# Reading a minibinder interface, replacement by replacement

The target is an aldehyde-activating protein from Sorangium cellulosum, or possibly one domain of it: MTVKTYRASCMCKKVQFEVDVDLSKGTTRCNCTSCVKRRWWGVMVKPGHLRPIAGESELVKLGNSKGPGGFCKHCGIVAYAFGEAAEWNDGDYYSVNVATLDGLSPEERAAIPIMYLDGLHDTWAPLEASDQTRYL

The starting design is an 81-residue minibinder: GANDPDDRAFIRQQLRLARKQLREVQREKNLSRWRRRRLLRMVRRRFEAVERARRSGDPEDMEALKQSAEGSNEAFKQAMI

Computed backbone of the complex, before any changes:
């Protein structure tokens, strides 16, 4: 399995970017209220592996982010968000909405490994496969 | 268990990370009250999991800590954004 470069875009296509990522190393969803409401499906990449192409100025920043990213102000799709280096992490990072990656067939999307996490109970442990993970 | 040198090293690492995360939450001025409470709860639960694994010597508690560690880091990265 290798790193691939994906074109990515919001729903209205005003925001466009590229992401270098090996999706076979896994992605994340969780059952906490925030992630359920957003239908969040994410992957983290280092900053050199995300390149804006168009529409970065159309993004509204999320939360406490101190760098580029956010949701498209036209269509509401979260594209990516920047996280800052700190003592507890391994440097700057982007959190990327996997749903924005273009060029994946339904079969390729179904094959992406997802770590389902228990955020509802604040354990962050992997959830066992169940009807619950089917709806995430 | 808790007497295994590799497990002790992992516990120390997790404790260091939790302390660093706590300091980051305490230093960040612009968190909403809701986000601050969420982040502090995440850190508190991490401390609790580390202490449970360290104190009990129960392999299940150590395994639970190992299984949750990566997810906890991912969740905290997302929550700080």
């Amino acid at each position: 399995m290798t790193v691939k470069t994906y074109r990515a875009s919001c729903m209205c296509k005003k925001v466009q970017f590229e992401v270098d990522v090996d999706l076979s190393k896994g992605t994340t969803r969780c059952n906490c209220t925030s992630c359920v409401k957003r239908r969040w499906w994410g992957v983290m990449v280092k900053p050199g592996h995300l390149r804006p192409i168009a529409g970065e100025s159309e993004l509204v920043k999320l939360g406490n982010s101190k760098g580029p990213g956010g949701f498209c102000k036209h269509c509401g799709i979260v594209a990516y968000a920047f996280g800052e280096a700190a003592e507890w992490n391994d440097g700057d990072y982007y959190s990327v909405n996997v749903a924005t990656l273009d060029g994946l067939s339904p079969e390729e999307r179904a094959a992406i490994p997802i770590m389902y996490l228990d955020g509802l109970h604040d354990t962050w442990a992997p959830l066992e496969a169940s009807d619950q993970t089917r709806y995430l | 268990g808790a007497n295994d040198p590799d497990d002790r090293a992992f516990i120390r690492q997790q404790l260091r990370l939790a302390r660093k995360q706590l300091r980051e939450v305490q230093r960040e001025k612009n968190l909403s009250r809701w986000r601050r409470r969420r982040l502090l709860r995440m850190v508190r639960r991490r401390f609790e999991a580390v202490e449970r694994a360290r104190r009990s010597g129960d392999p299940e508690d150590m395994e639970a800590l190992k299984q949750s560690a990566e997810g906890s880091n991912e969740a905290f990265k997302q929550a700080m954004i």

The binder's first helix meets the target loop bearing E87 and W88, and its second meets D122 and W124. Its third reaches both loops and the strand residues M44, Y93 and S95. All structures and outcomes here are computed, with no assay behind them. Each variant is made from, and compared with, the best design so far, called the working design.

## 1. E24N/L31F

Binder E24 lies against target W88, and binder L31 against target N64. What follows from a shorter amide and an aromatic ring?

Prediction: The pair is severely damaging, leaving no reliable binding pose. Lost reach or added bulk could be responsible.

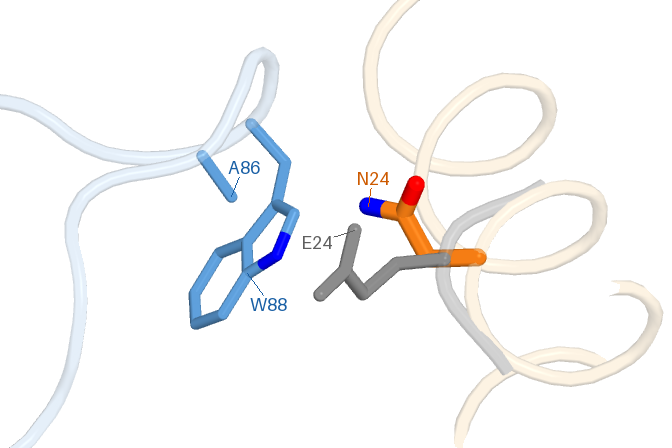
E24N near target A86 and W88, with the old side chain gray, the new orange and the target's residues blue. These views use one predicted model apiece and draw its polar contacts as dashes; the text counts only contacts that most of the models share.

## 2. R38M/E70M/K77I

Binder R38 and E70 only graze the target, while K77 touches target W88 and Y93 and pairs with D90. Can hydrophobic residues replace these charges?

Prediction: Affinity is far lower, and the pose is uncertain. K77 has the most contacts to lose, though no replacement is isolated.

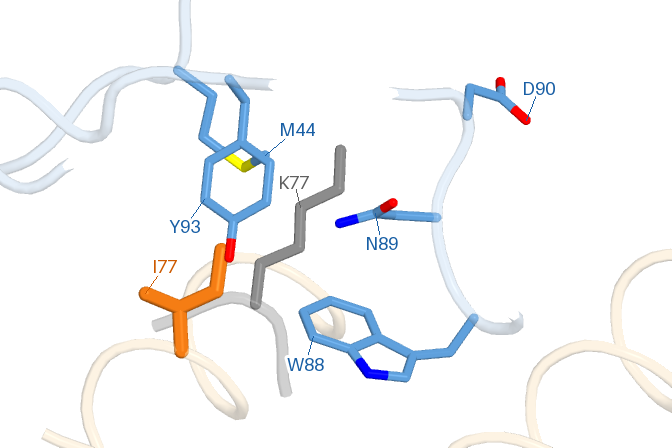
K77I with target M44, W88, D90 and Y93.

## 3. L17A

Binder L17 rests on target W88. Is a methyl group enough?

Prediction: The replacement is highly damaging, with no dependable complex. Alanine probably leaves part of the tryptophan ring uncovered.

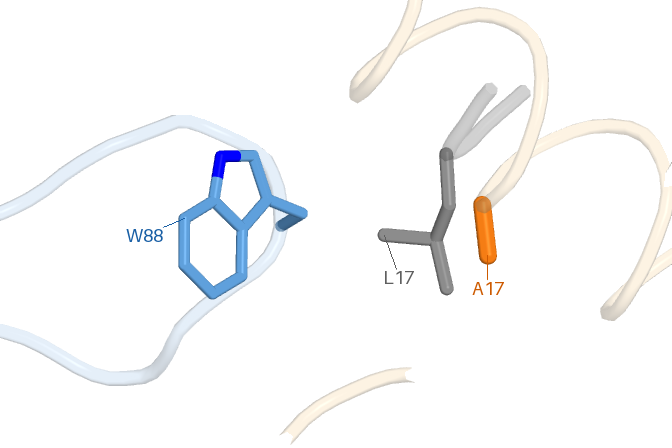
L17A beside target W88.

## 4. K77R

Binder K77 lies along target W88 and Y93 and forms a salt bridge with D90. Does arginine serve equally well?

Prediction: Affinity drops sharply, and the model cannot place the binder confidently. Charge is conserved, so the broad guanidinium group may fit poorly where slender lysine sits.

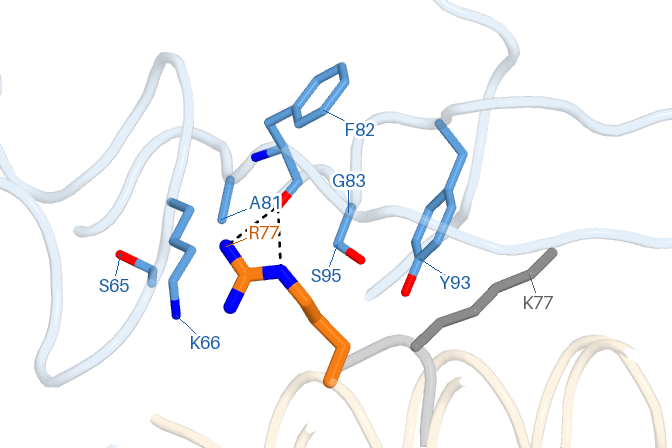
K77R with target F82, Y93 and S95.

## 5. Q67R

Binder Q67 brushes target W124 and P126. What does a longer, positive side chain do here?

Prediction: It is advantageous, and Q67R enters the working design. R67 only skims target A125 and P126, while binder E70 gains contact with target M115. These contacts do not clearly explain the gain.

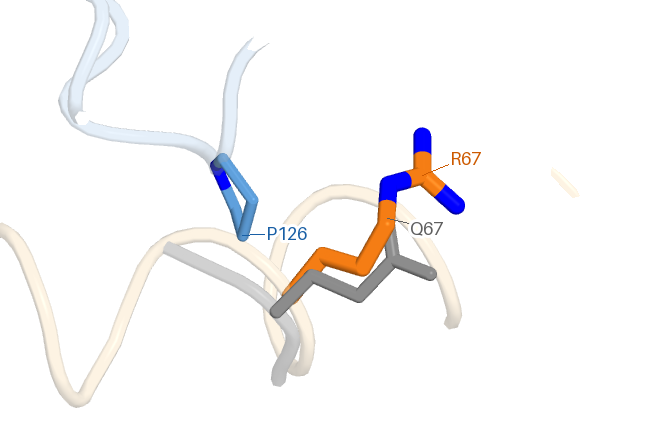
Q67R beside target P126.

## 6. F76W

Binder F76 sits against target W88. Is a larger ring welcome?

Prediction: Affinity is much lower, with no trustworthy pose. The indole may be too large for the space beside W88.

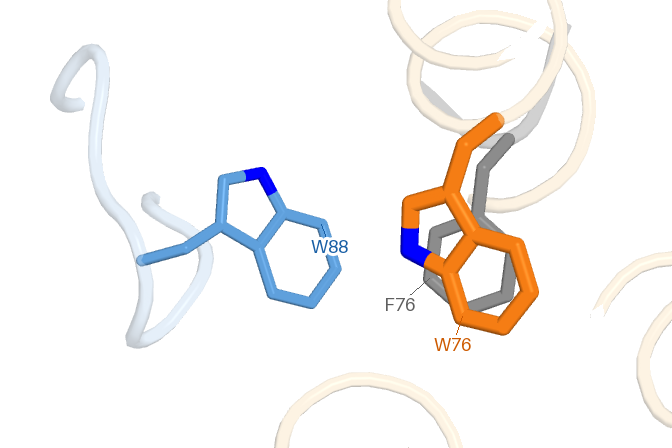
F76W beside target W88.

## 7. L31H/M42W

Binder L31 now only grazes target N64, and binder M42 contacts target W124. How do two aromatic replacements fare?

Prediction: Affinity is lower, so both are dropped. H31 hydrogen-bonds to N64, W42 still meets W124, and binder R35 gains contact with N64. These contacts leave the loss unexplained.

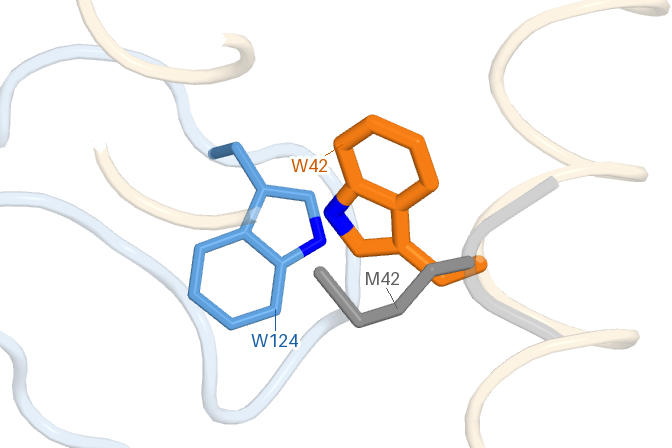
M42W beside target W124.

## 8. S72V

Binder S72 makes glancing contact with target T123 and W124. Does valine suit this spot?

Prediction: It is severely damaging, and the pose becomes unreliable. A branched side chain may crowd the loop or unsettle the binder's helix.

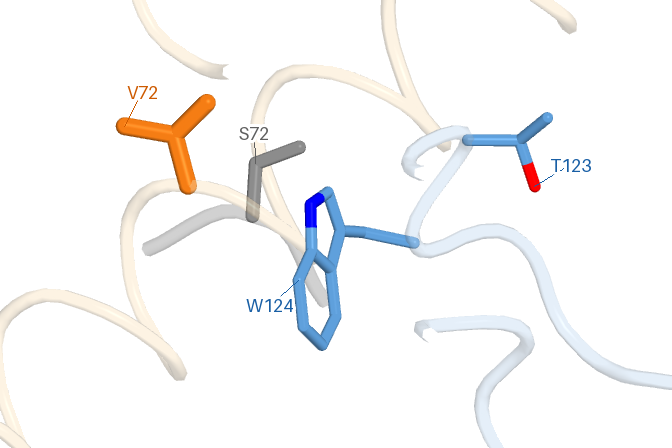
S72V near target T123 and W124.

## 9. E28Y

In the binder's first connecting loop, E28 hydrogen-bonds to target N64 and pairs with K66. Can tyrosine stand in?

Prediction: Affinity falls steeply, without a convincing complex. Tyrosine can hydrogen-bond but cannot form the salt bridge, which probably matters.

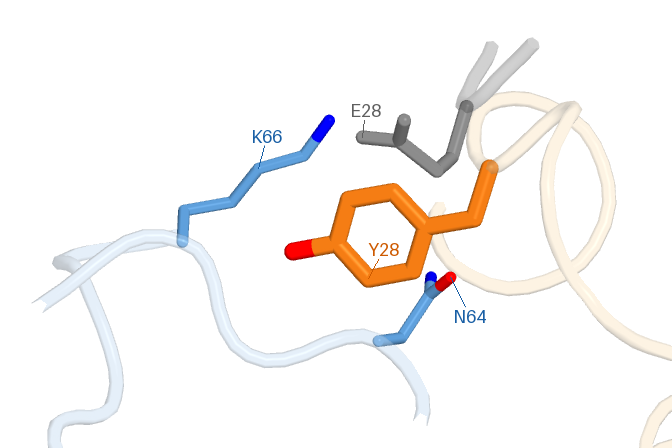
E28Y with target N64 and K66.

## 10. K20L/E24S/S68T

Binder K20 touches target E87 and W88, binder E24 touches W88, and binder S68 meets target A125. What happens when all three change?

Prediction: The set is strongly damaging, with no settled pose. Shorter side chains at 20 and 24 may expose W88, but S68T could contribute.

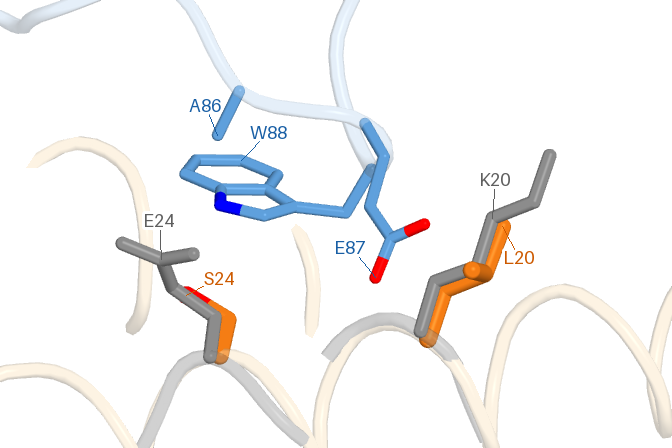
K20L and E24S with target A86, E87 and W88.

## 11. A75G/Q78R/M80R

On the binder's third helix, A75 contacts target W124, Q78 meets W40 and hydrogen-bonds to S95, and M80 touches W88. What do a glycine and two arginines bring?

Prediction: Affinity is higher, and all three are carried forward. G75 only brushes W124. R78 keeps W40 and hydrogen-bonds to target T28, while R80 keeps W88 and hydrogen-bonds to target Y93 and the E84 backbone. Binder E24 gains a hydrogen bond to W88, and binder K77 loses its salt bridge. Arginine's combination of a long stem and a polar tip may help, though the credit cannot be divided.

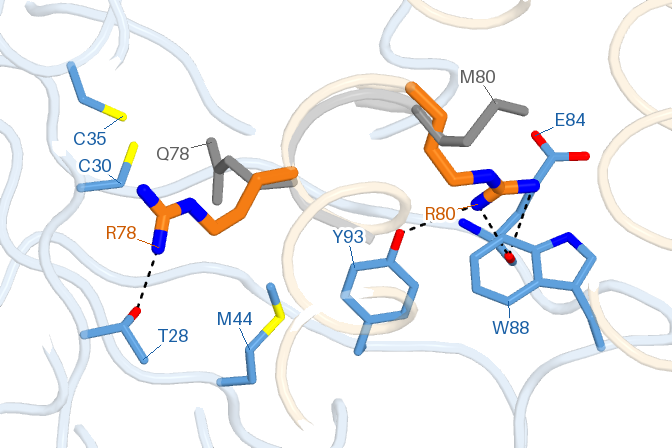
Q78R and M80R with target T28, M44, E84, W88 and Y93.

## 12. G71P/K77M

Binder G71 lightly touches target L117 and W124, and binder K77 lies among target M44, W88 and Y93. Are proline and methionine acceptable?

Prediction: Together they are highly damaging, and no firm pose emerges. Proline may distort the helix, while methionine has roughly lysine's shape but lacks its charge.

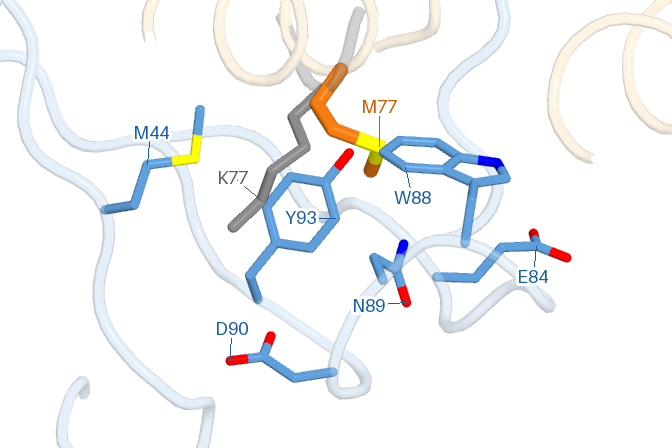
K77M with target M44, W88, D90 and Y93.

## 13. R38V/M42N/F76L

Binder R38 now pairs with target D122 and hydrogen-bonds to the G119 backbone. Binder M42 covers target D122 and W124, and binder F76 meets W88. Will smaller residues do?

Prediction: Affinity is far lower, with the binder's placement in doubt. Losing the charge and shrinking the packing surfaces are both plausible causes.

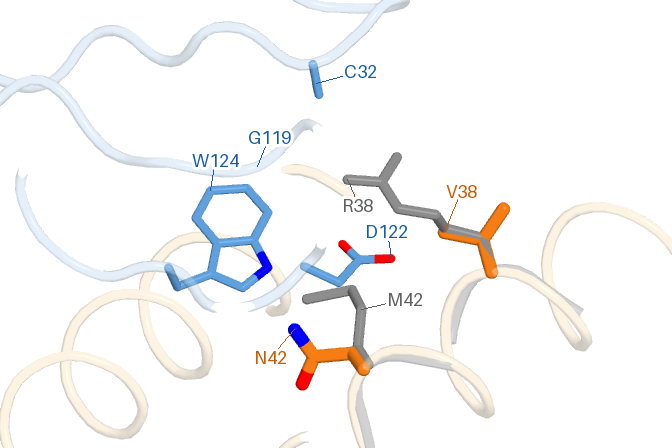
R38V and M42N with target G119, D122 and W124.

## 14. K20Y/Q21S/G71P

Binder K20 and Q21 lie against target W88, with K20 also at E87, and binder G71 skims target L117 and W124. How does this combination behave?

Prediction: It is severely damaging and gives no reliable pose. Proline is again suspect, but it is never tested alone, and the W88 contacts may suffer too.

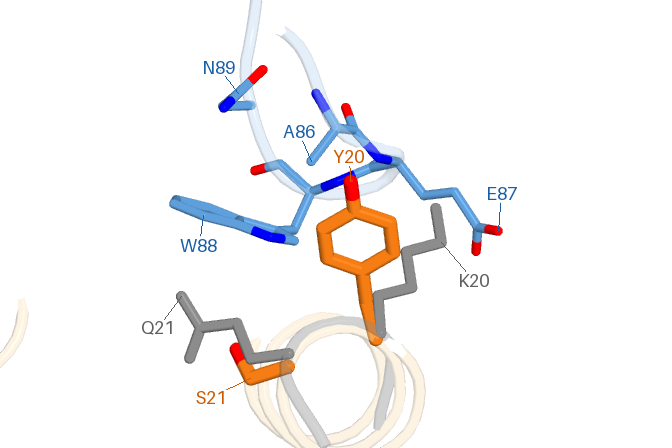
K20Y and Q21S with target E87, W88 and N89.

## 15. A49I/E74Y

Binder A49 has no lasting target contact. Binder E74 touches target T28, M44 and L117, hydrogen-bonding to T28. Is there room for larger side chains?

Prediction: The pair is advantageous and joins the working design. I49 reaches target T123, and Y74 adds W124 to the residues glutamate touched. Binder R67 gains a salt bridge with target E128 and a hydrogen bond to the P126 backbone, though some contacts elsewhere lapse. A ring probably suits the largely nonpolar patch better than a carboxylate, but I49 may share the credit.

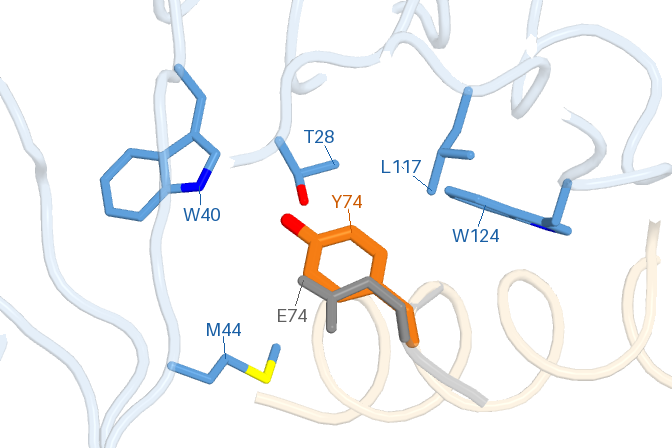
E74Y with target T28, M44, L117 and W124.

## 16. R33D/R38K/R41H/E70Q

Binder R38 and R41 both pair with target D122, and R38 also bonds to the G119 backbone. Binder R33 and E70 have no steady target partner. What comes of rearranging these charges?

Prediction: Affinity rises, and the working design takes all four. K38 preserves the salt bridge and backbone bond, H41 hydrogen-bonds to D122, and both nestle against it. Q70 meets target P126, while D33 makes no lasting contact. Binder R45 gains a hydrogen bond to the target's H121 backbone. Less crowding of positive charge around D122 is one possible reason.

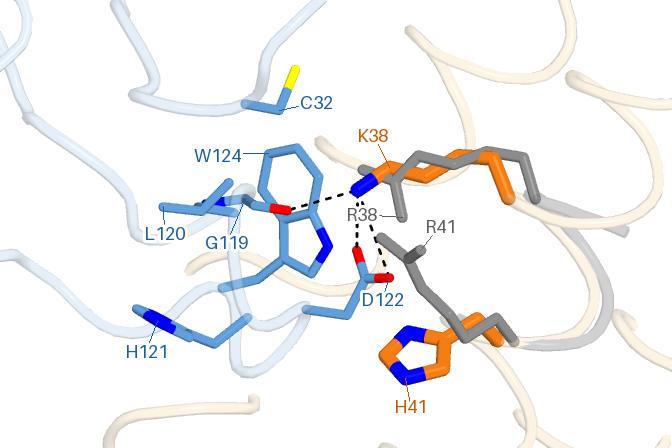
R38K and R41H with target G119, H121, D122 and W124.

## 17. E24A/Q70Y

Binder E24 touches and hydrogen-bonds to target W88, and binder Q70 rests on target P126. How do alanine and tyrosine compare?

Prediction: Affinity is much lower, and the pose is doubtful. Every variant that shortens E24 fares badly, suggesting its reach matters, although each carries other replacements.

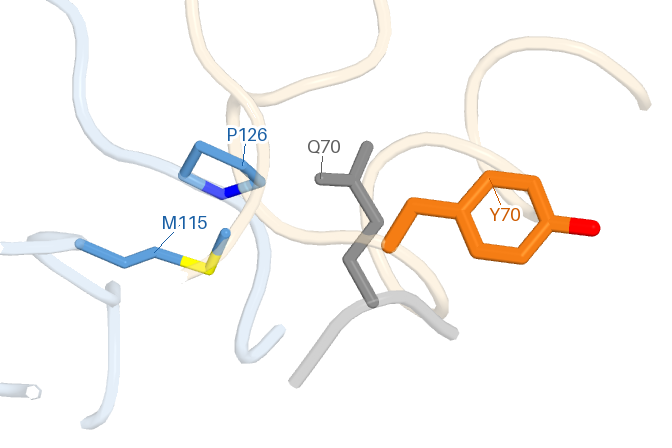
Q70Y near target M115 and P126.

## 18. R80N

Binder R80 lies on target W88 and hydrogen-bonds to Y93 and the E84 backbone. Can asparagine do the same work?

Prediction: It is strongly damaging, with no dependable pose. Asparagine is probably too short to cover W88, which both methionine and arginine reach.

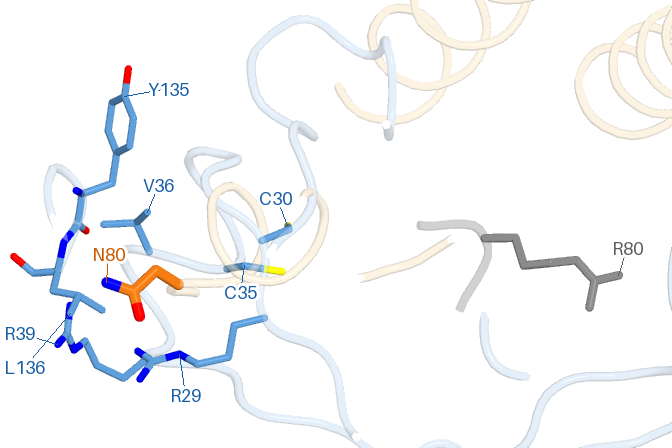
R80N with target R29, C35, R39 and Y135.

## 19. Q21Y/K77F/R78K/I81V

Binder Q21 touches target W88, binder K77 meets target M44, W88 and Y93, and binder R78 contacts target W40 and M44. The binder's terminal I81 lies against target S65, A81 and F82. What results from replacing them together?

Prediction: Affinity is far lower, and no confident placement survives. A rigid ring at 77 is a likely problem, given K77R, but the other replacements are not cleared.

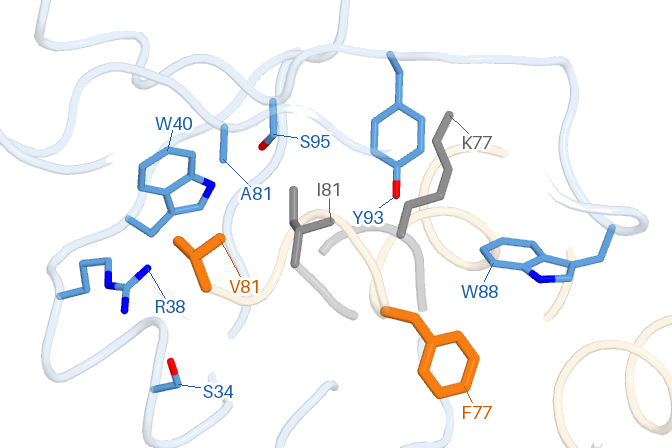
I81V and K77F with target W40, A81, W88 and Y93.

## What this target wants

The best design comes from variant 16, with a confidently modelled interface and far higher predicted affinity than the start: GANDPDDRAFIRQQLRLARKQLREVQREKNLSDWRRRKLLHMVRRRFEIVERARRSGDPEDMEALKRSAQGSNYGFKRARI

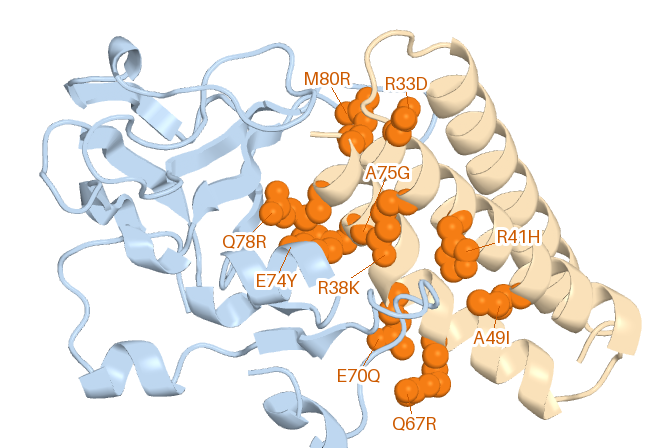
The final complex, with the target pale blue, the binder pale orange and side chains that differ from the start as orange spheres.

The predictions favor surrounding target W88 with binder L17, K20, Q21, E24, F76, K77 and R80. Single replacements point to leucine's bulk at 17, phenylalanine's size at 76, slender lysine at 77 and a long side chain at 80. They also support an acid at 28, facing target K66, a small serine at 72 and arginine at 67.

On evidence from combined replacements, the predictions favor an aromatic residue at binder position 74 and a hydrophobic one at 49. Target D122 appears suited by a positive charge at 38 and a hydrogen-bond partner at 41. Binder M42 covers target W124, R78 lies on W40, and I81 makes backbone hydrogen bonds with N64 and S65.

The predictions argue against trimming the side chains around target W88, enlarging binder F76, or treating arginine and lysine as interchangeable at 77. Less certainly, they also disfavor proline at 71, where glycine ends up in a backbone hydrogen bond with target W124.